# Editing a minibinder against a DUF3168 domain-containing protein

The target is a DUF3168 domain-containing protein, or possibly one domain of it.

Target sequence: MARKGLTQIELEMYAALEELMGNTIKGTFYPSEVRPLEATTEDAVLTVSNATADQIQEGRARLNIYVPDINNGGESLVPDKGRLAELEAITDTVVEKLNEADTAYTFDLFQATATIAVPGKSEHFVNIGIHFKLATFSN

The site centres on a target helix, where L11, Y14 and A15 form a nonpolar patch bordered by acidic E12, E18 and E19. The target's basic R3 and K4 lie in the preceding loop, while its P31 and V34 offer more nonpolar surface.

The binder has 68 residues and meets this site with its first two helices.

Starting sequence: SMTPAEEFKRKFFEVADAVLEKLKRQNGGEETEEVERQAVVQVAPFLKIRRQKGREAALEFADELLNQ

Here is the predicted structure of the unmutated complex.
Amino acid sequence: MARKGLTQIELEMYAALEELMGNTIKGTFYPSEVRPLEATTEDAVLTVSNATADQIQEGRARLNIYVPDINNGGESLVPDKGRLAELEAITDTVVEKLNEADTAYTFDLFQATATIAVPGKSEHFVNIGIHFKLATFSN
Amino acid sequence: SMTPAEEFKRKFFEVADAVLEKLKRQNGGEETEEVERQAVVQVAPFLKIRRQKGREAALEFADELLNQ
Repeated sequence: MARKGLTQIELEMYAALEELMGNTIKGTFYPSEVRPLEATTEDAVLTVSNATADQIQEGRARLNIYVPDINNGGESLVPDKGRLAELEAITDTVVEKLNEADTAYTFDLFQATATIAVPGKSEHFVNIGIHFKLATFSN
Repeated sequence: SMTPAEEFKRKFFEVADAVLEKLKRQNGGEETEEVERQAVVQVAPFLKIRRQKGREAALEFADELLNQ
């Protein structure tokens, strides 16, 4: 393989999660920070950070799932709390799918899953913080 | 031995490698962060197409991608 360590782990995580995300969200699952700035659909973005070495010992990734705010009869749009709760609830399944994949890494969470408002847009996102670590057995 | 799913995942990474090499050549042989990101973005639909339309459609997508 000619890929760098960051590209390798990003592709492995994307491949491990593609079916789950494709069957869960209403919009697009992006493997990088390439979601259009003007997007208004329920999209997911997988980002791997702080990874520069060819063989990464450990690092972090974020799975952000964007949910448009809704009109609930008031004067302004509000968070879609029902949908956000459903998506927060997939956290353990996300980790399970990652650990079921045939990769060199193990996965767990580095933080509690949170819902965060997007400044300047009528949307919120579920933030799943994933820690990955190179497995201690050979290969 | 590999299952059909494992074999197809392996094909995904083979296609990703080929796309990366093509993009490197188009960028003067230089593998920048942008080249790597574009390779990931361009190959990602392979898995979506496999899920929605099946193996043969995904392989046709890969052929078209690599022959651009």

All structures here come from a model, and the effects on binding are predicted from them, not measured. Each mutant is compared with the parent sequence, meaning the best design so far.

## Mutant 1: F13E

Q: What happens when glutamate replaces phenylalanine in binder helix 1?

A: F13E ranks worse. F13 lies against target R3, L11 and E12 and makes a backbone hydrogen bond to R3. Glutamate gives these up and sits near target E12, where the like charges probably repel.

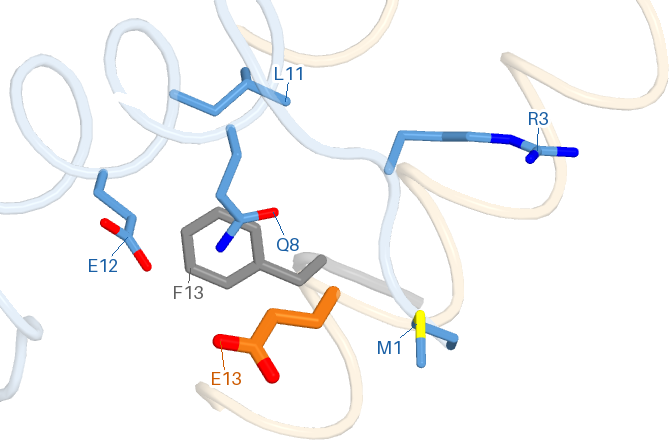
F13E, with the old side chain gray, the new one orange, and target M1, R3, Q8, L11 and E12 blue. Only one of the repeated predictions is pictured each time, with dashes for its possible hydrogen bonds; a bond that most other predictions lack is treated as absent in the text.

## Mutant 2: A39M

Q: How does a longer nonpolar side chain fare in binder helix 2?

A: A39M gives a predicted gain and joins the parent sequence. Alanine has no lasting contact, whereas methionine reaches target L11, probably burying more of the nonpolar patch.

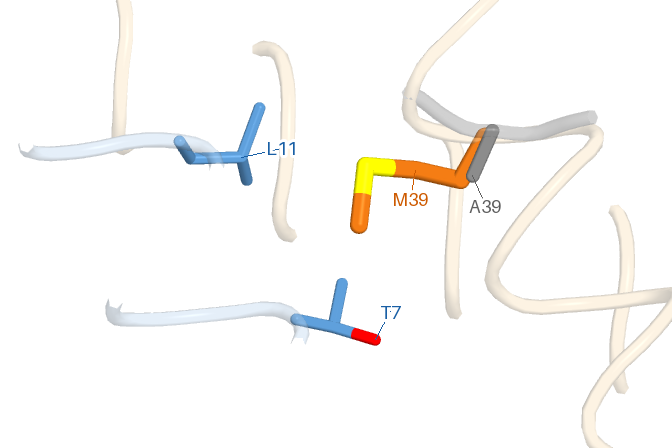
A39M beside target T7 and L11.

## Mutant 3: F13E

Q: What does F13E do in this parent sequence?

A: It ranks far worse. F13 rests on target L11 and E12, but the mutant cannot be placed reliably. An acid likely suits neither neighbour.

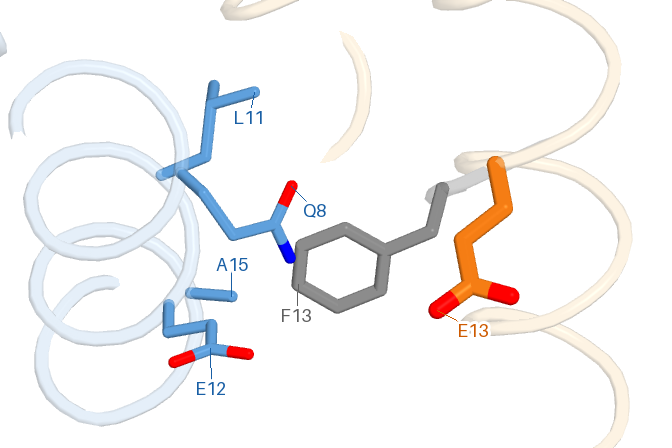
F13E laid onto the earlier design's pose, near target L11 and E12.

## Mutant 4: E33D

Q: What follows from shortening an acid early in helix 2?

A: E33D leaves the ranking essentially unchanged and is not kept. Aspartate forms a salt bridge with target K4 where glutamate has no regular partner, so an added contact need not mean a predicted gain.

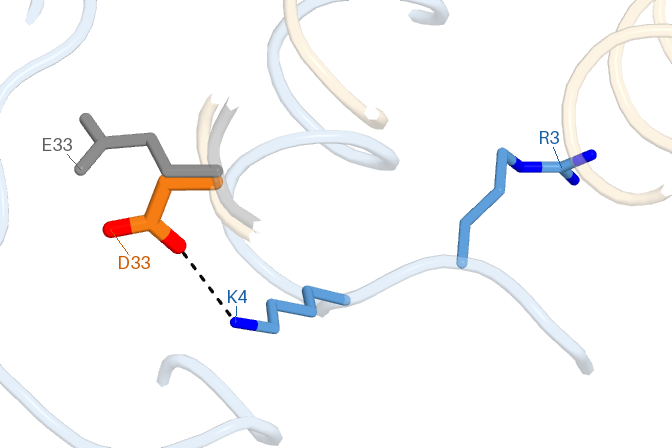
E33D with target R3 and K4.

## Mutant 5: F12M

Q: How does methionine compare with an aromatic ring in helix 1?

A: F12M brings a large predicted loss. Both side chains touch target L11 and A15, but the ring may fit them more snugly. Binder K9 gains a salt bridge to target E12, while binder E36 stops packing against target K4 and T7, and binder E6 nears the like-charged target D102.

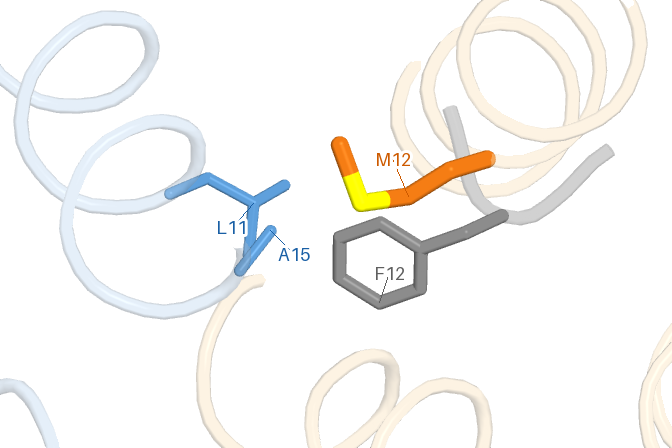
F12M facing target L11 and A15.

## Mutant 6: K9Y

Q: What if a helix 1 lysine becomes tyrosine?

A: K9Y ranks worse. Lysine only grazes target A101 and D102, and tyrosine only brushes target A15. These contacts explain little, though positive charge may suit the acidic surroundings.

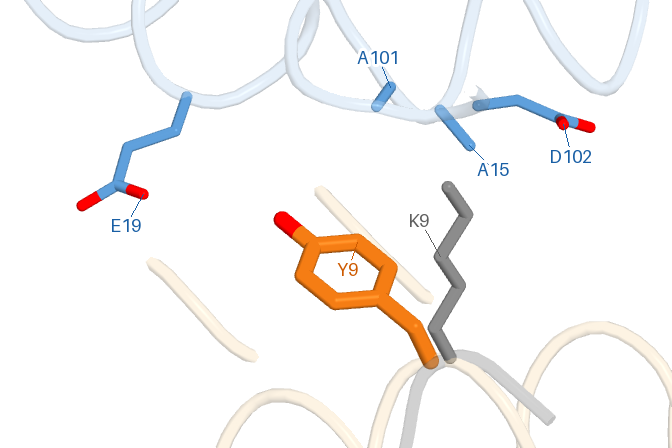
K9Y with target A15, E19, A101 and D102.

## Mutant 7: F12I

Q: How does a branched side chain do at binder position 12?

A: The predicted loss for F12I is large. Phenylalanine covers target L11 and A15, while the mutant finds no dependable pose. Being nonpolar is apparently not enough here.

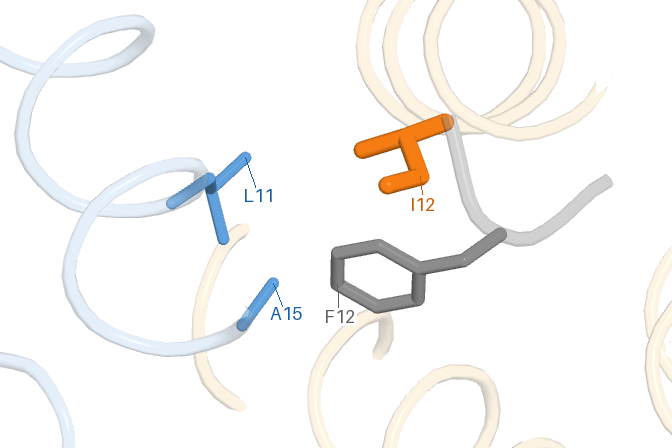
F12I alongside target L11 and A15.

## Mutant 8: E31K

Q: What does reversing a charge in the loop between the binder's helices do?

A: E31K yields a predicted loss. Glutamate's faint contact with target K4 disappears, as does binder E36's packing there. The basic target loop may repel the new lysine.

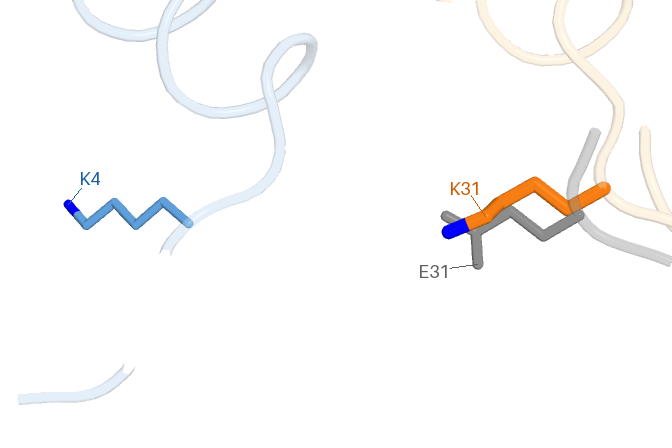
E31K and target K4.

## Mutant 9: L47K

Q: What comes of exchanging a helix 2 leucine for lysine?

A: L47K ranks far worse. Leucine nestles against target Y14, A15 and E18, whereas the mutant's placement is uncertain. Burying a charge probably costs more than pairing with target E18 could repay.

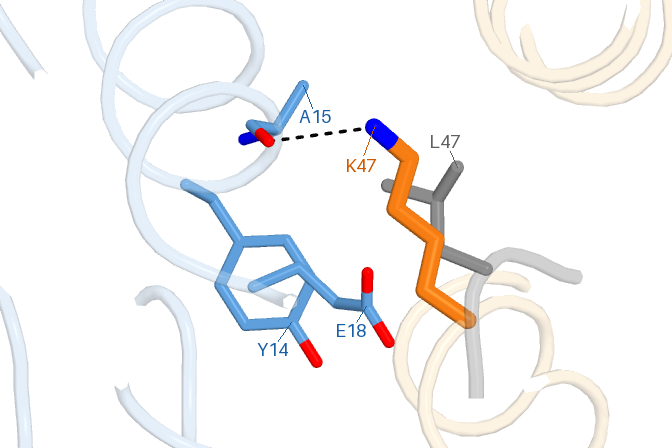
L47K with target Y14, A15 and E18.

## Mutant 10: E36D

Q: How does a shorter acid fare at position 36 of helix 2?

A: E36D ranks better and is carried forward with A39M. Aspartate retains the packing and hydrogen bond with target T7 but releases target K4, to which binder E31 now makes a backbone hydrogen bond. Binder K9 gains a salt bridge to target E12, and binder E21 meets target M1. The shorter side chain may let these residues settle into place.

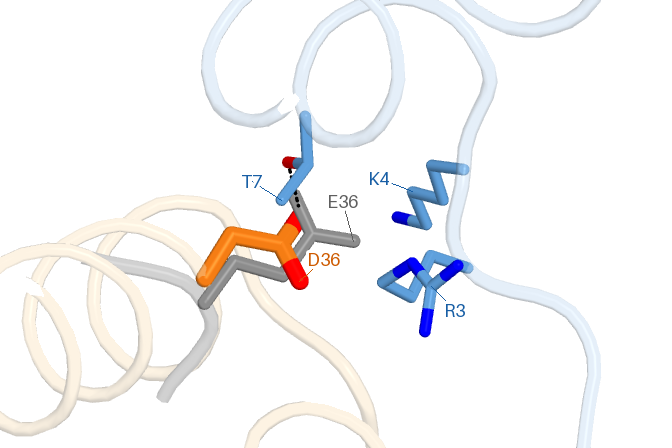
E36D near target R3, K4 and T7.

## Mutant 11: F13E

Q: With D36 in the binder, what is the effect of F13E?

A: A large predicted loss follows. The ring's contacts with target R3, L11 and E12 vanish, as do the links just gained by binder K9, E21 and E31.

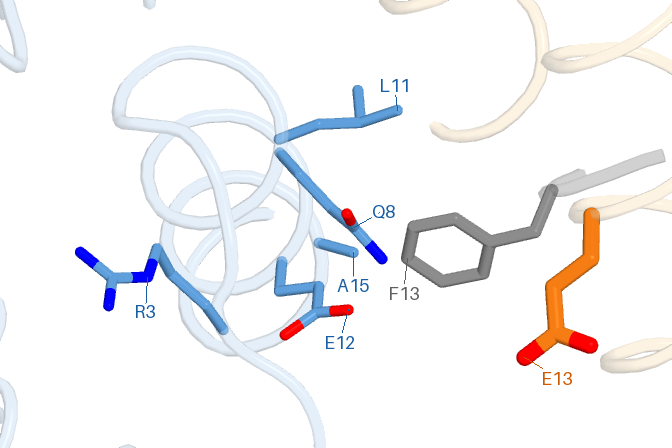
F13E among target R3, L11 and E12.

## Mutant 12: R50Y

Q: What if tyrosine replaces an arginine late in helix 2?

A: R50Y ranks far worse. Arginine has no consistent target partner, yet the mutant lacks a trustworthy pose. The contacts do not explain this.

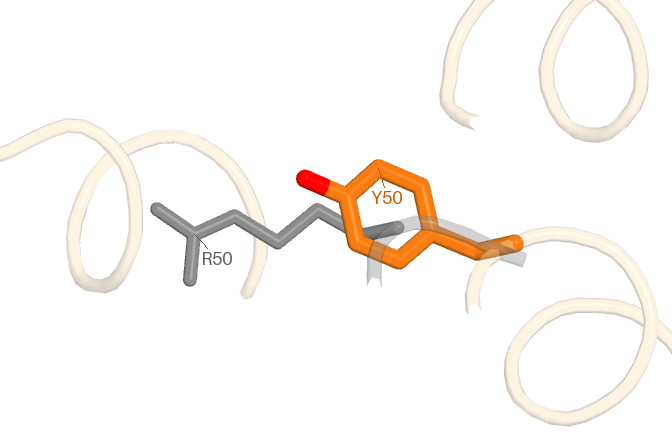
R50Y, with no target residue close enough to draw.

## Mutant 13: F13T

Q: How does small, uncharged threonine do at binder position 13?

A: F13T produces a large predicted loss. Like glutamate, threonine loses target R3, L11 and E12, and the same links from binder K9, E21 and E31 go. This suggests that losing the ring matters even without added charge.

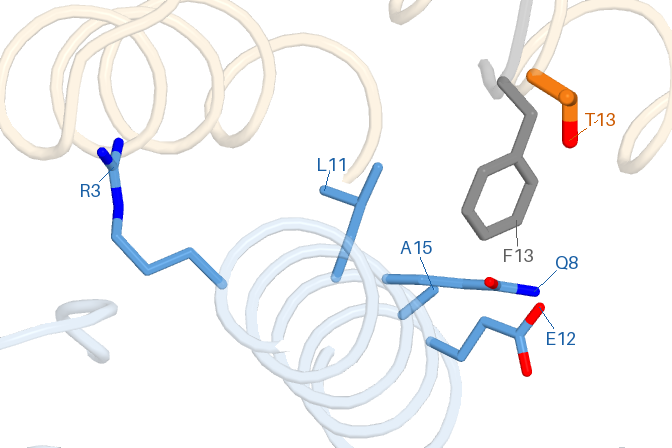
F13T with target R3, L11 and E12.

## Mutant 14: A18K

Q: What happens when a helix 1 alanine becomes lysine?

A: A18K ranks about level, and the parent sequence stays. Neither side chain engages the target. Binder K9 and E21 lose target E12 and M1 respectively, so those contacts may be dispensable.

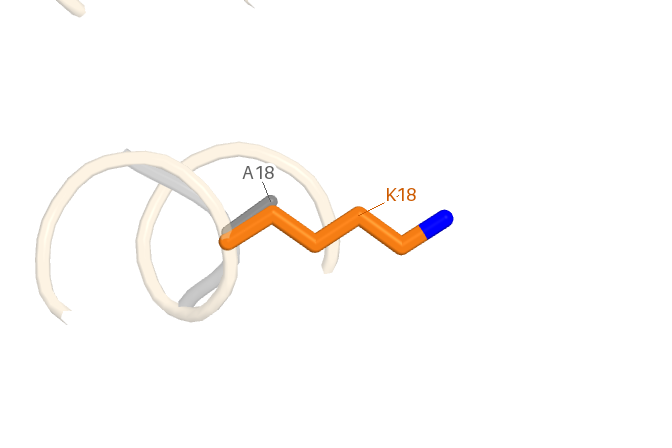
A18K, with no target residue within drawing range.

## Mutant 15: F12M

Q: How does F12M fare alongside binder D36?

A: It again ranks far worse. Methionine still meets target L11 and A15, but binder D17 and L20 lose target R3, and binder E21 loses target M1. Binder E6 approaches acidic target D102, and binder R37 touches target V34. The ring may help position the whole helix.

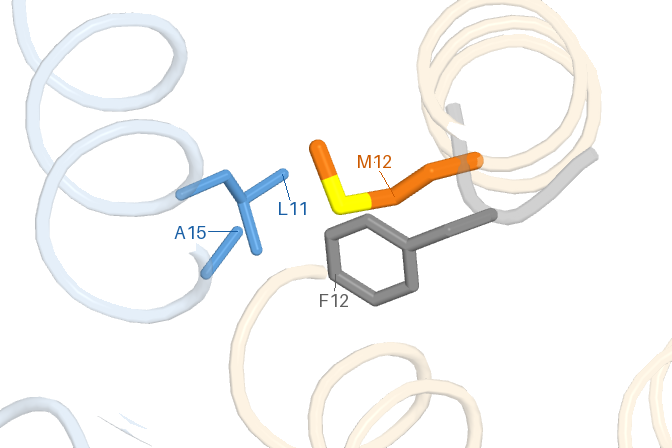
F12M next to target L11 and A15.

## Mutant 16: V41I

Q: What does an extra carbon do at position 41 of helix 2?

A: V41I comes with a predicted loss. Either residue touches target V34, but binder K9's salt bridge to target E12 disappears. Extra bulk might shift the binder, though the contacts leave the cause unclear.

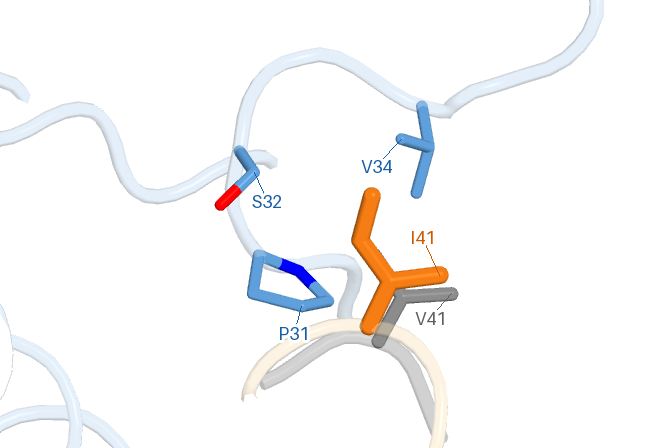
V41I by target P31, S32 and V34.

## Mutant 17: E31K

Q: What does the loop's charge reversal do in the current parent sequence?

A: E31K now ranks far worse. Here E31 lies against target K4 and hydrogen-bonds with it, and the mutant cannot be confidently positioned. That closer engagement may explain why the predicted loss is larger than before.

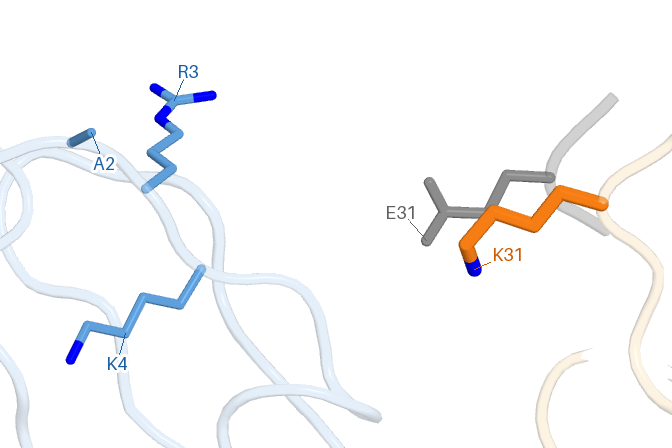
E31K with target A2, R3 and K4.

## Mutant 18: D17N

Q: What if a helix 1 aspartate becomes its neutral amide?

A: D17N causes a large predicted loss. The salt bridge to target R3 goes, suggesting that the charge matters. That arginine leaves binder L20 and touches binder D36, while binder K9 and E21 lose their partners.

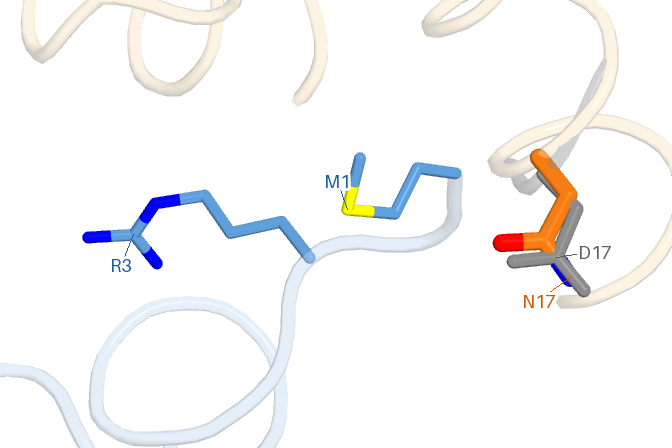
D17N beside target M1 and R3.

## Mutant 19: D17E

Q: How does a longer acid compare at the same position?

A: D17E ranks far worse. Aspartate pairs with target R3, but no convincing pose emerges with glutamate. Taken with D17N, this suggests that length and charge both matter.

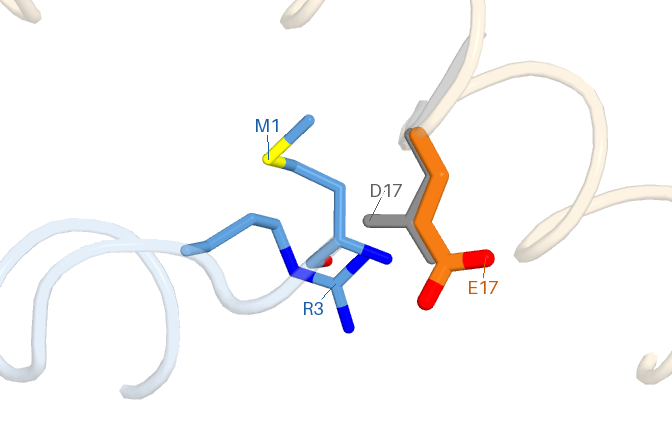
D17E laid onto the earlier design's pose, with target M1 and R3.

## The design with A39M and E36D

The best design carries A39M and E36D. It ranks far better than the start, and its interface is predicted with confidence.

Final sequence: SMTPAEEFKRKFFEVADAVLEKLKRQNGGEETEEVDRQMVVQVAPFLKIRRQKGREAALEFADELLNQ

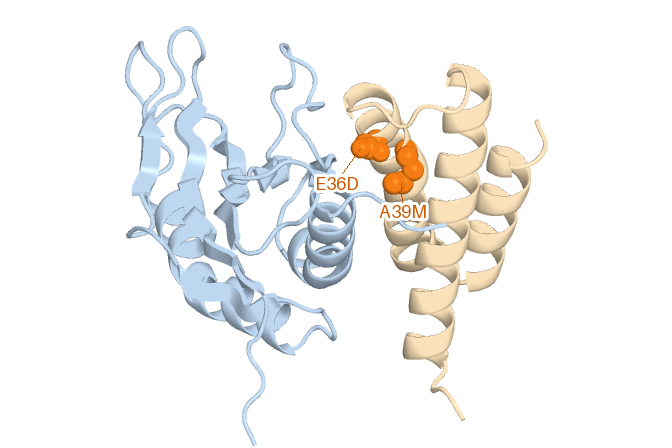
The final complex, with the target pale blue, the binder pale orange, and the A39M and E36D side chains as orange spheres.

## What this target wants from a binder

Over the target's L11, Y14 and A15 patch, the predictions favor phenylalanines at binder positions 12 and 13, methionine at 39 and leucine at 47. Valine is preferred to isoleucine at binder position 41, against target V34. Binder V40 and A44 extend the nonpolar face and binder R51 pairs with target E18, though no edit tests these three.

Near the target's basic loop, the predictions favor acids in the binder: aspartate at 17 for target R3, glutamate at 31 for target K4, and aspartate at 36 for target T7.

They disfavor replacing either binder ring with the nonaromatic residues tried, putting lysine at 31 or 47, and neutralizing or lengthening D17. Tyrosine in place of binder K9 or R50 also ranks worse, far worse at R50, so a residue with little direct contact is not necessarily free to change.